# Binding a strand and its neighboring helices with a nanobody

How can one binder satisfy both the polar backbone of a β-strand and the greasy side chains of nearby helices, with charged residues around the rim? That is the problem posed by this site on a bacterial tripartite tricarboxylate transporter substrate binding protein. All structures here are computer models, and all binding effects are predicted from them rather than measured.

Target sequence: GWTALAKARPDGYTIGATSQPSMVLVKALRGNVPFELGDFKYICNFQIDPLIWAVNKGSKFKSAADVVDFAKKNPGKLNVAGDGPQSNVQLQHLINEKTLAMKSNFVPYSGSGPALTALMGDQVDIALTTMSAAASHVESGRIVPLVMFYDEKIEGADVRSSKEVFGKAIPSAGTAMRGVAAPKNVDPKVAAALEKAFEEVTKNPEFKKQAKSLGLIIKFIGSKESQKLVEESNAIVEEYKSLF

Starting nanobody: QVQLQESGGGLVQAGGSLRLSCAASGRTFLILAMGWFRKAPGKEREFVAAIRRGVEDPYYADSVKGRFAFSRDNAKNTVYLQMNSLKPEDTAVYYCVALAGVSFNLREPESYNYWGQGTQVTVSS

A model of the two together, with the target as the first chain:
């Protein structure tokens, strides 16, 4: 994957998919990774997947404020389901604890499916999960989203942002983003053409309609901002690295 | 879905020329590159040429550089392959291809989502 892309000739033939913050987390938390984040020209991101706090339908927690109040009054007693260790979900969890000055018990599961099953079976108090993983359960009414950890409005999303709920933005570095990159020294004209091509595809109404039917959140983020987001993500991951 | 319609193949003597055409229809807004591959009997599919959306200069296999010229008419969603100074070793079925993916290598046939039915080019000595 990324190792092969990093080593590919910058001759315009080779492009690879990216996933953030996964790429940054792999580099920061795994030893002896043979690529560098600077080995790539980040062309764009085109899909996002923010994280939410969700509760079971009958939960005693009726708001995100209830969750924070409980956690502050009962340090370490709030059980929070997440997916695997060293993931974007755990990253967001650590950020949330620090920013909201709360302590809880992170319970890792083998993936989002088992985590949400545990939530619905009352094995944990809340789940920190992606909007995409939660979507069918939210629509069916089995789980209730309390807050979204993402600052910008998402069309059609009913859940309030952390800024709306807490009166301040919480870093949203756990938000999953999918994009495209090329080897660092790719011809700038090729990079610009790719960026424009992906922008046209993602903004096409037929594409948006199909993506929505699959539960995907389409958001185009150009090359300059995509590069900046990788740098910001790396800085945040380094700040939290010792807490993993 | 994208459909690709090739034309222009045939029989030609060595040193001659042919012009291949390929028109794309359907969901063409998804196409990030178009190109040509060829398959001769007993050989693997071979990259010939490709052009990226929004890039002026085509990419060529070394074996055809200087003899083949790839061009594009964006208004018609059509690409052309002008094949000059043809040699018997250019004899093959030529396939028009189109790419609509996020991870690819233009030289690899596996990167291309859409393939035409092919047009035979035969170069006699």

Numbering is sequential along each chain, without an antibody scheme. Target residues are labelled as such, and all others belong to the binder, whose binding loops are CDR1, CDR2 and CDR3. Each round modifies the running best and is compared with it. Swaps carry forward only where stated.

## CDR3 along the strand, and the loops beside it

Round 1 swaps Gly101 to Ser, Asn105 to Val and Arg107 to Gly, leaving the binder with weaker predicted binding than the start. Originally, Gly101 grazes target Phe198, Asn105 hydrogen-bonds to target Thr14, and Arg107 forms a salt bridge with target Asp11 while lying against target Tyr13. Valine and glycine cannot make those polar side-chain bonds, a plausible cost, although the variant has no reliable pose to inspect.

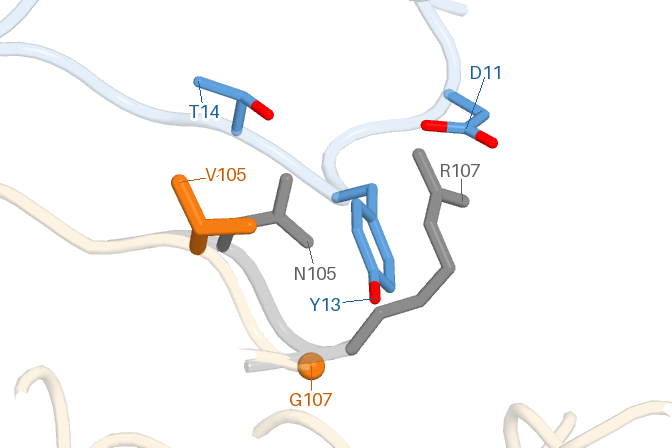
Arg107 to Gly and Asn105 to Val near target Asp11, Tyr13 and Thr14, with old side chains gray, new ones orange and target residues blue. Here and below, any dashes link polar atoms that lie close in one sampled model; the text goes by what most predictions agree on, which may be fewer bonds.

Following Arg53 to Trp, Val102 to Ser and Ser103 to Gln in round 2, predicted binding is greatly reduced. Arg53 normally pairs with target Glu200, Val102 nestles among target Phe46, Val180 and Phe198, and Ser103 rests on target Gly16. The variant cannot be placed confidently, but lost charge, lost nonpolar surface and crowding at the strand could each contribute.

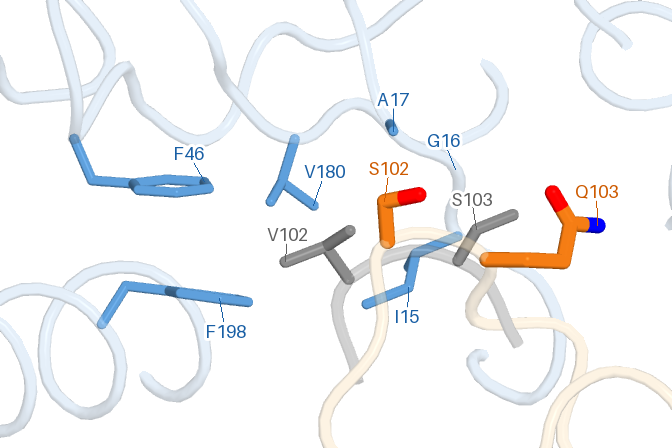
Val102 to Ser and Ser103 to Gln near target Gly16, Phe46, Val180 and Phe198.

In round 3, Gly54 to Leu, Gly101 to Ser and Val102 to Thr probably impair modelled binding severely. The glycines only skim target Ala193 and Phe198, respectively, but replacing them may restrict loop shape. Threonine keeps valine's branched outline while adding a hydroxyl. Without a trustworthy pose, the cause stays open.

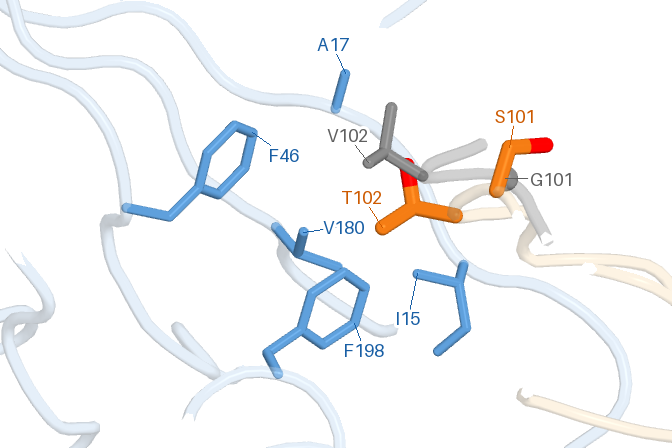
Val102 to Thr and Gly101 to Ser, overlaid on the earlier pose, near target Phe46, Val180 and Phe198.

Round 4, Phe29 to His with Val102 to Met, appears to compromise predicted binding badly. In CDR1, Phe29 lies across target Asn204, Glu206 and Phe207. No dependable pose emerges, though histidine may be too polar there, and methionine too long for valine's niche.

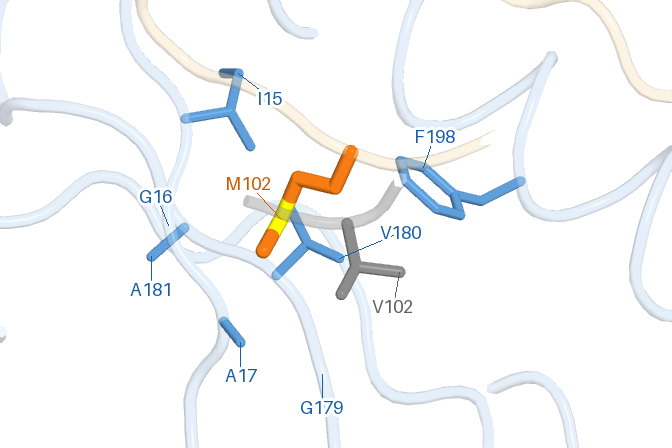
Val102 to Met, overlaid on the earlier pose, near target Ile15, Val180 and Phe198.

Carrying Tyr59 to Ser and Asn105 to His, the round 5 binder is predicted to bind far worse. Tyr59 covers target Gly12 and Tyr13, which serine is probably too small to do, and histidine may not reproduce the bond to target Thr14. The new contacts are uncertain.

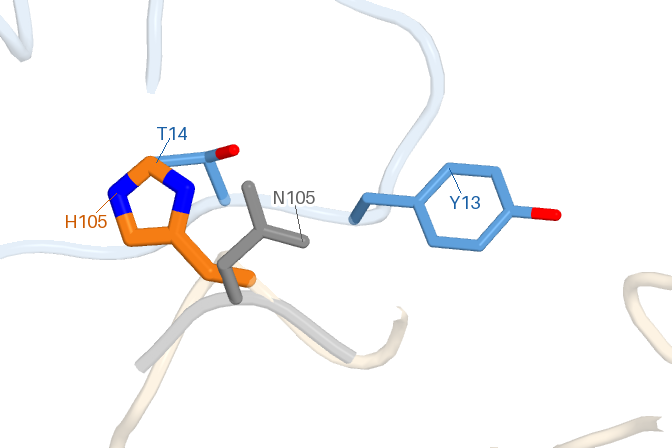
Asn105 to His, overlaid on the earlier pose, beside target Tyr13 and Thr14.

## Around the nonpolar patch

After Leu30 to Ser and Val102 to Ile in round 6, computed binding is reduced. The binder adopts a different pose, with Ile102 against target Met131 and Val138, away from valine's partners. Leu30 brushes target Val201 and Phe207, whereas Ser30 finds no lasting contact. Either swap might unsettle the original arrangement.

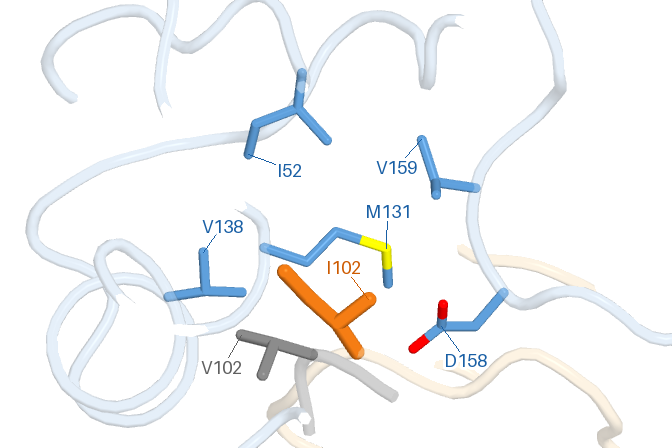
Val102 to Ile near target Met131 and Val138, with the old binder overlaid on the new pose.

Leu32 to Asn and Val102 to Met, in round 7, probably weaken modelled binding greatly. Leu32 leans on target Phe198, where an amide seems a poor substitute for hydrocarbon. With the pose unresolved, its effect cannot be separated from methionine's.

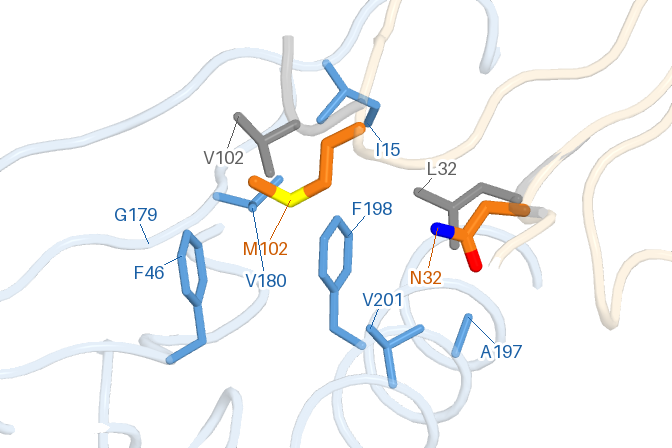
Val102 to Met and Leu32 to Asn, overlaid on the earlier pose, near target Phe46, Ala197 and Phe198.

In round 8, Gly101 to Met and Leu106 to Phe appear to cause a large loss of predicted binding. Leu106 touches target Tyr13 and shares a backbone hydrogen bond with it. Extra bulk here, or at position 101 beside target Phe198, might misalign CDR3, but no firm pose confirms this.

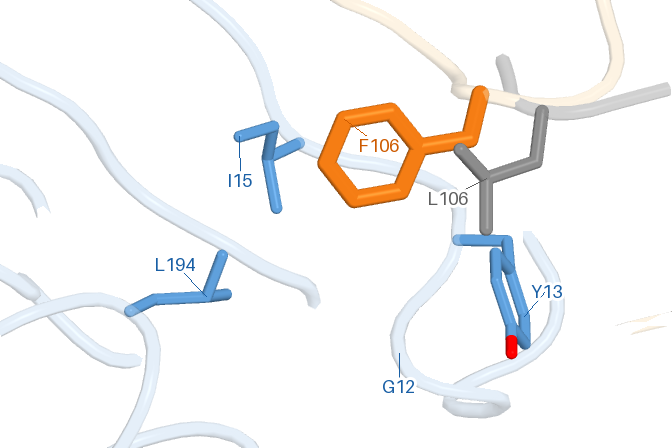
Leu106 to Phe near target Tyr13, Ile15 and Leu194.

## The charged rim

With Arg27 to His and Leu99 to Val, the round 9 binder improves in predicted binding and becomes the running best. His27 retains arginine's hydrogen bond to target Gln210 but gives up its contact and salt bridge with target Glu206. Neither residue at position 99 steadily touches the target. These contacts do not explain the gain.

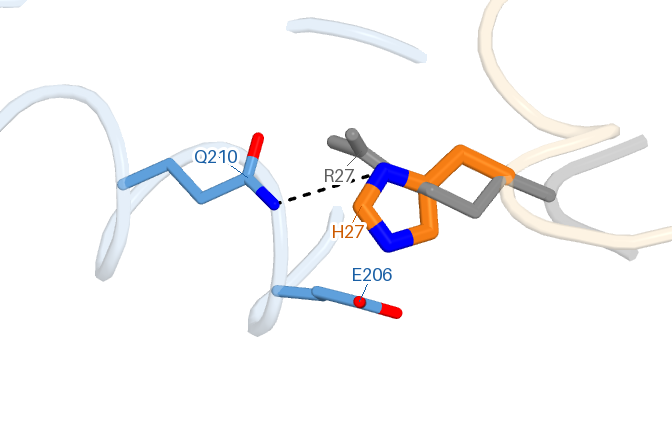
Arg27 to His beside target Glu206 and Gln210.

Following Phe29 to Lys, Val102 to Met and Arg107 to Phe in round 10, predicted binding falls steeply. In the running best, Val102 now adds a backbone hydrogen bond with target Ala17 to its nonpolar contacts. The variant has no convincing pose. Methionine may disturb that fit, while the other swaps remove the ring beside target Phe207 and the charge facing target Asp11.

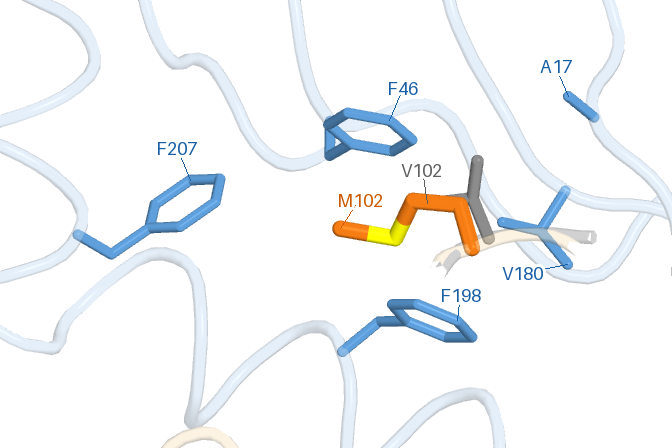
Val102 to Met near target Ala17, Phe46, Val180 and Phe198.

Round 11, Arg53 to Pro with Arg107 to Gly, probably impairs modelled binding heavily. Neither replacement can keep the salt bridges to target Glu200 and Asp11, and proline may also distort CDR2. Both explanations are inferences, since the binder's placement is uncertain.

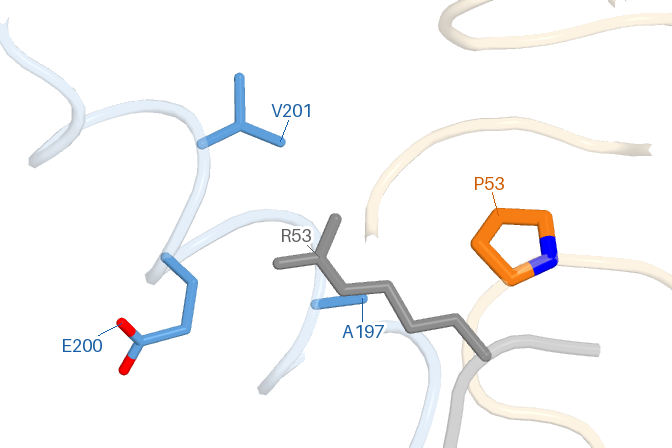
Arg53 to Pro near target Ala197, Glu200 and Val201.

Ser103 to Asp and Arg107 to Gly, in round 12, appear to undermine predicted binding severely. The pose is again unclear. Burying a carboxylate against target Gly16 may compound the loss of arginine's pairing with target Asp11.

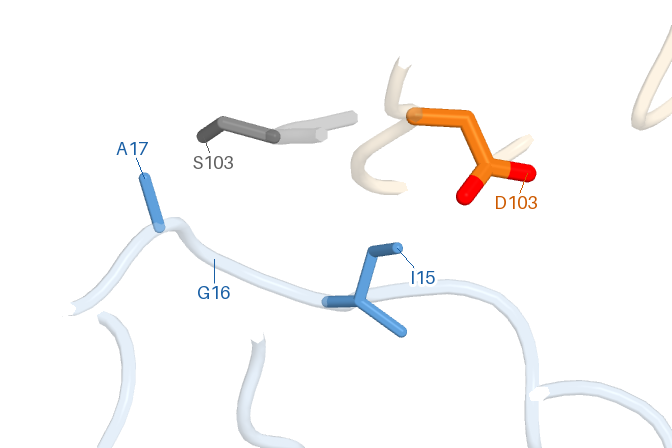
Ser103 to Asp, overlaid on the earlier pose, beside target Ile15, Gly16 and Ala17.

## The helical face and the adjoining strand

Carrying Arg52 to Met, Gly54 to Lys and Phe104 to Trp, the round 13 binder has stronger predicted binding and becomes the running best. Where glycine merely grazes target Ala193, Lys54 stretches along target Ala193, Lys196 and Ala197 and forms a salt bridge with target Glu200. Trp104 keeps phenylalanine's contact and backbone bond with target Ile15, and its larger ring also reaches target Leu194 and Phe198. Leu32 gains contact with target Ala197.

Met52 touches target Gly12 but loses arginine's hydrogen bond there and its contact with target Val190. The bond from Asn105 to target Thr14 also disappears. The added packing and charge pairing plausibly outweigh these losses, though no single swap can take the credit.

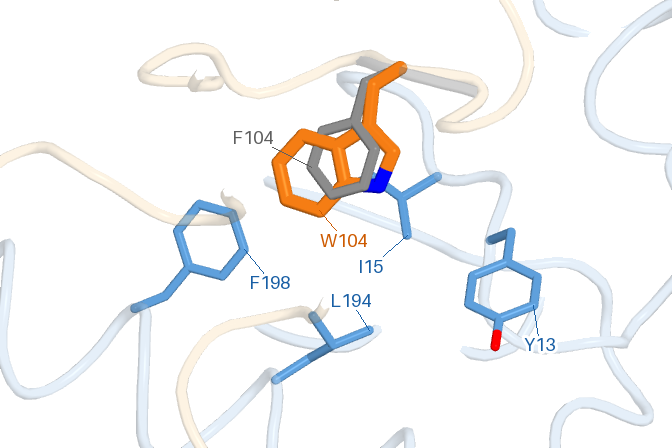
Phe104 to Trp near target Ile15, Leu194 and Phe198.

After Phe29 to Leu and Lys54 to Met in round 14, computed binding declines. Met54 keeps lysine's neighbors but cannot form the salt bridge to target Glu200. Leu29 only brushes target Val201 and Asn204, losing the ring's broader contact. Either loss could matter, and a new contact between His27 and target Glu206 does not compensate.

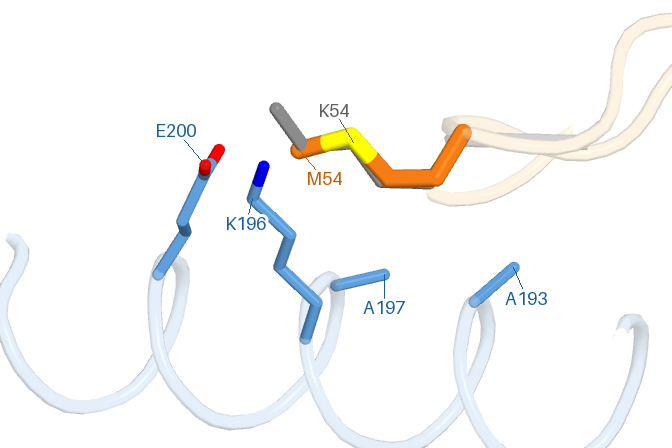
Lys54 to Met near target Ala193, Lys196, Ala197 and Glu200.

In round 15, Leu30 to Asp and Ser103 to Asp probably weaken modelled binding. Leu30 by now rests against target Phe207, whereas Asp30 just skims target Val201. Asp103 stays on target Gly16, as serine does. Neither carboxylate gains a salt bridge, so any cost of shedding water may go unrepaid.

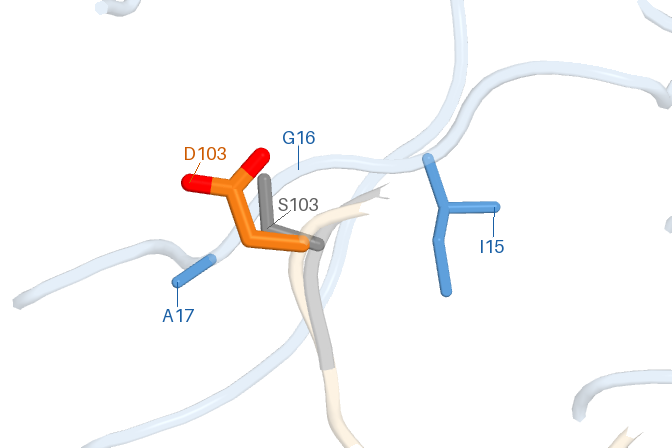
Ser103 to Asp beside target Ile15, Gly16 and Ala17.

Round 16, Met52 to Tyr with Pro58 to Leu, appears to compromise predicted binding greatly. Met52 sits against target Gly12, where a rigid ring may not fit. Pro58 has no stable target contact but may hold CDR2 in shape. No reliable pose distinguishes these possibilities.

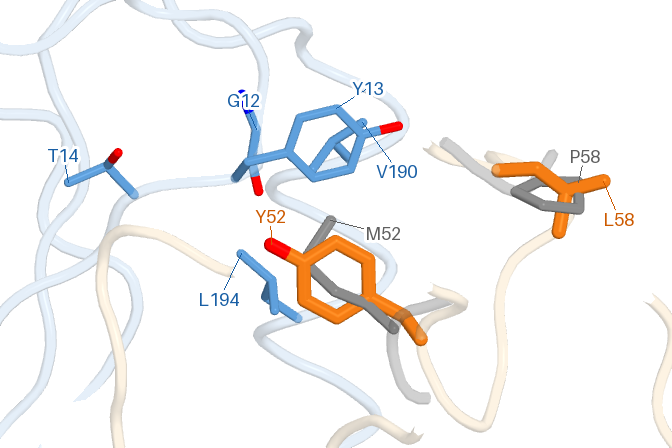
Met52 to Tyr and Pro58 to Leu, overlaid on the earlier pose, near target Gly12, Val190 and Leu194.

With Val102 to Thr and Glu108 to Asp, the round 17 binder improves in predicted binding, and both swaps are kept. Thr102 preserves valine's backbone bond to target Ala17 and its contacts with target Phe46 and Val180. Position 108 has no lasting target contact before or after, so the contacts leave the gain unexplained. Threonine also appears in round 3, a reminder that a losing combination does not condemn each of its swaps.

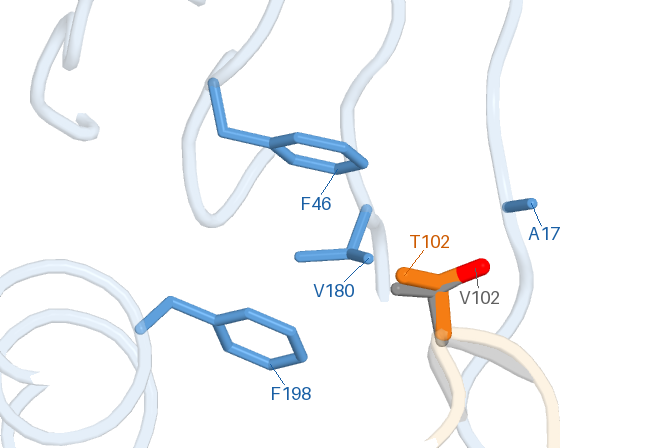
Val102 to Thr near target Ala17, Phe46, Val180 and Phe198.

## The whole interface

The round 17 design is the overall best, with a confidently modelled interface and far better predicted binding than the start. It carries Arg27 to His, Arg52 to Met, Gly54 to Lys, Leu99 to Val, Val102 to Thr, Phe104 to Trp and Glu108 to Asp.

Final nanobody: QVQLQESGGGLVQAGGSLRLSCAASGHTFLILAMGWFRKAPGKEREFVAAIMRKVEDPYYADSVKGRFAFSRDNAKNTVYLQMNSLKPEDTAVYYCVAVAGTSWNLRDPESYNYWGQGTQVTVSS

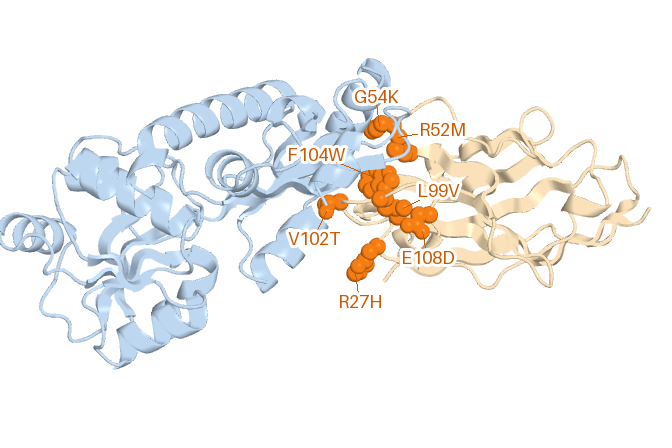
The final complex, with the target pale blue, the binder pale orange and side chains that differ from the start as orange spheres.

Because every round combines swaps, preferences at single positions remain inferences. The predictions favor a CDR3 whose backbone at positions 102, 104 and 106 pairs with target Ala17, Ile15 and Tyr13. They favor compact valine or threonine at 102, small neutral serine at 103, a large aromatic at 104 and leucine at 106.

Around that core, they favor nonpolar contact with the helices: Phe29 and Leu30 on target Phe207, Leu32 on target Phe198, and Met52, which in the final model meets target Leu194. Framework Phe47 and CDR2 Tyr59 supply rings against target Tyr13. Positive side chains suit positions 53 and 54, facing target Glu200, and 107, facing target Asp11 despite nearby target Arg9. At 27, a hydrogen bond to target Gln210 seems sufficient.

The predictions disfavor combinations that remove those positive charges, replace the rings at 29 or 59, put aspartate at 30 or 103, enlarge Gly101, or lengthen the side chain at 102.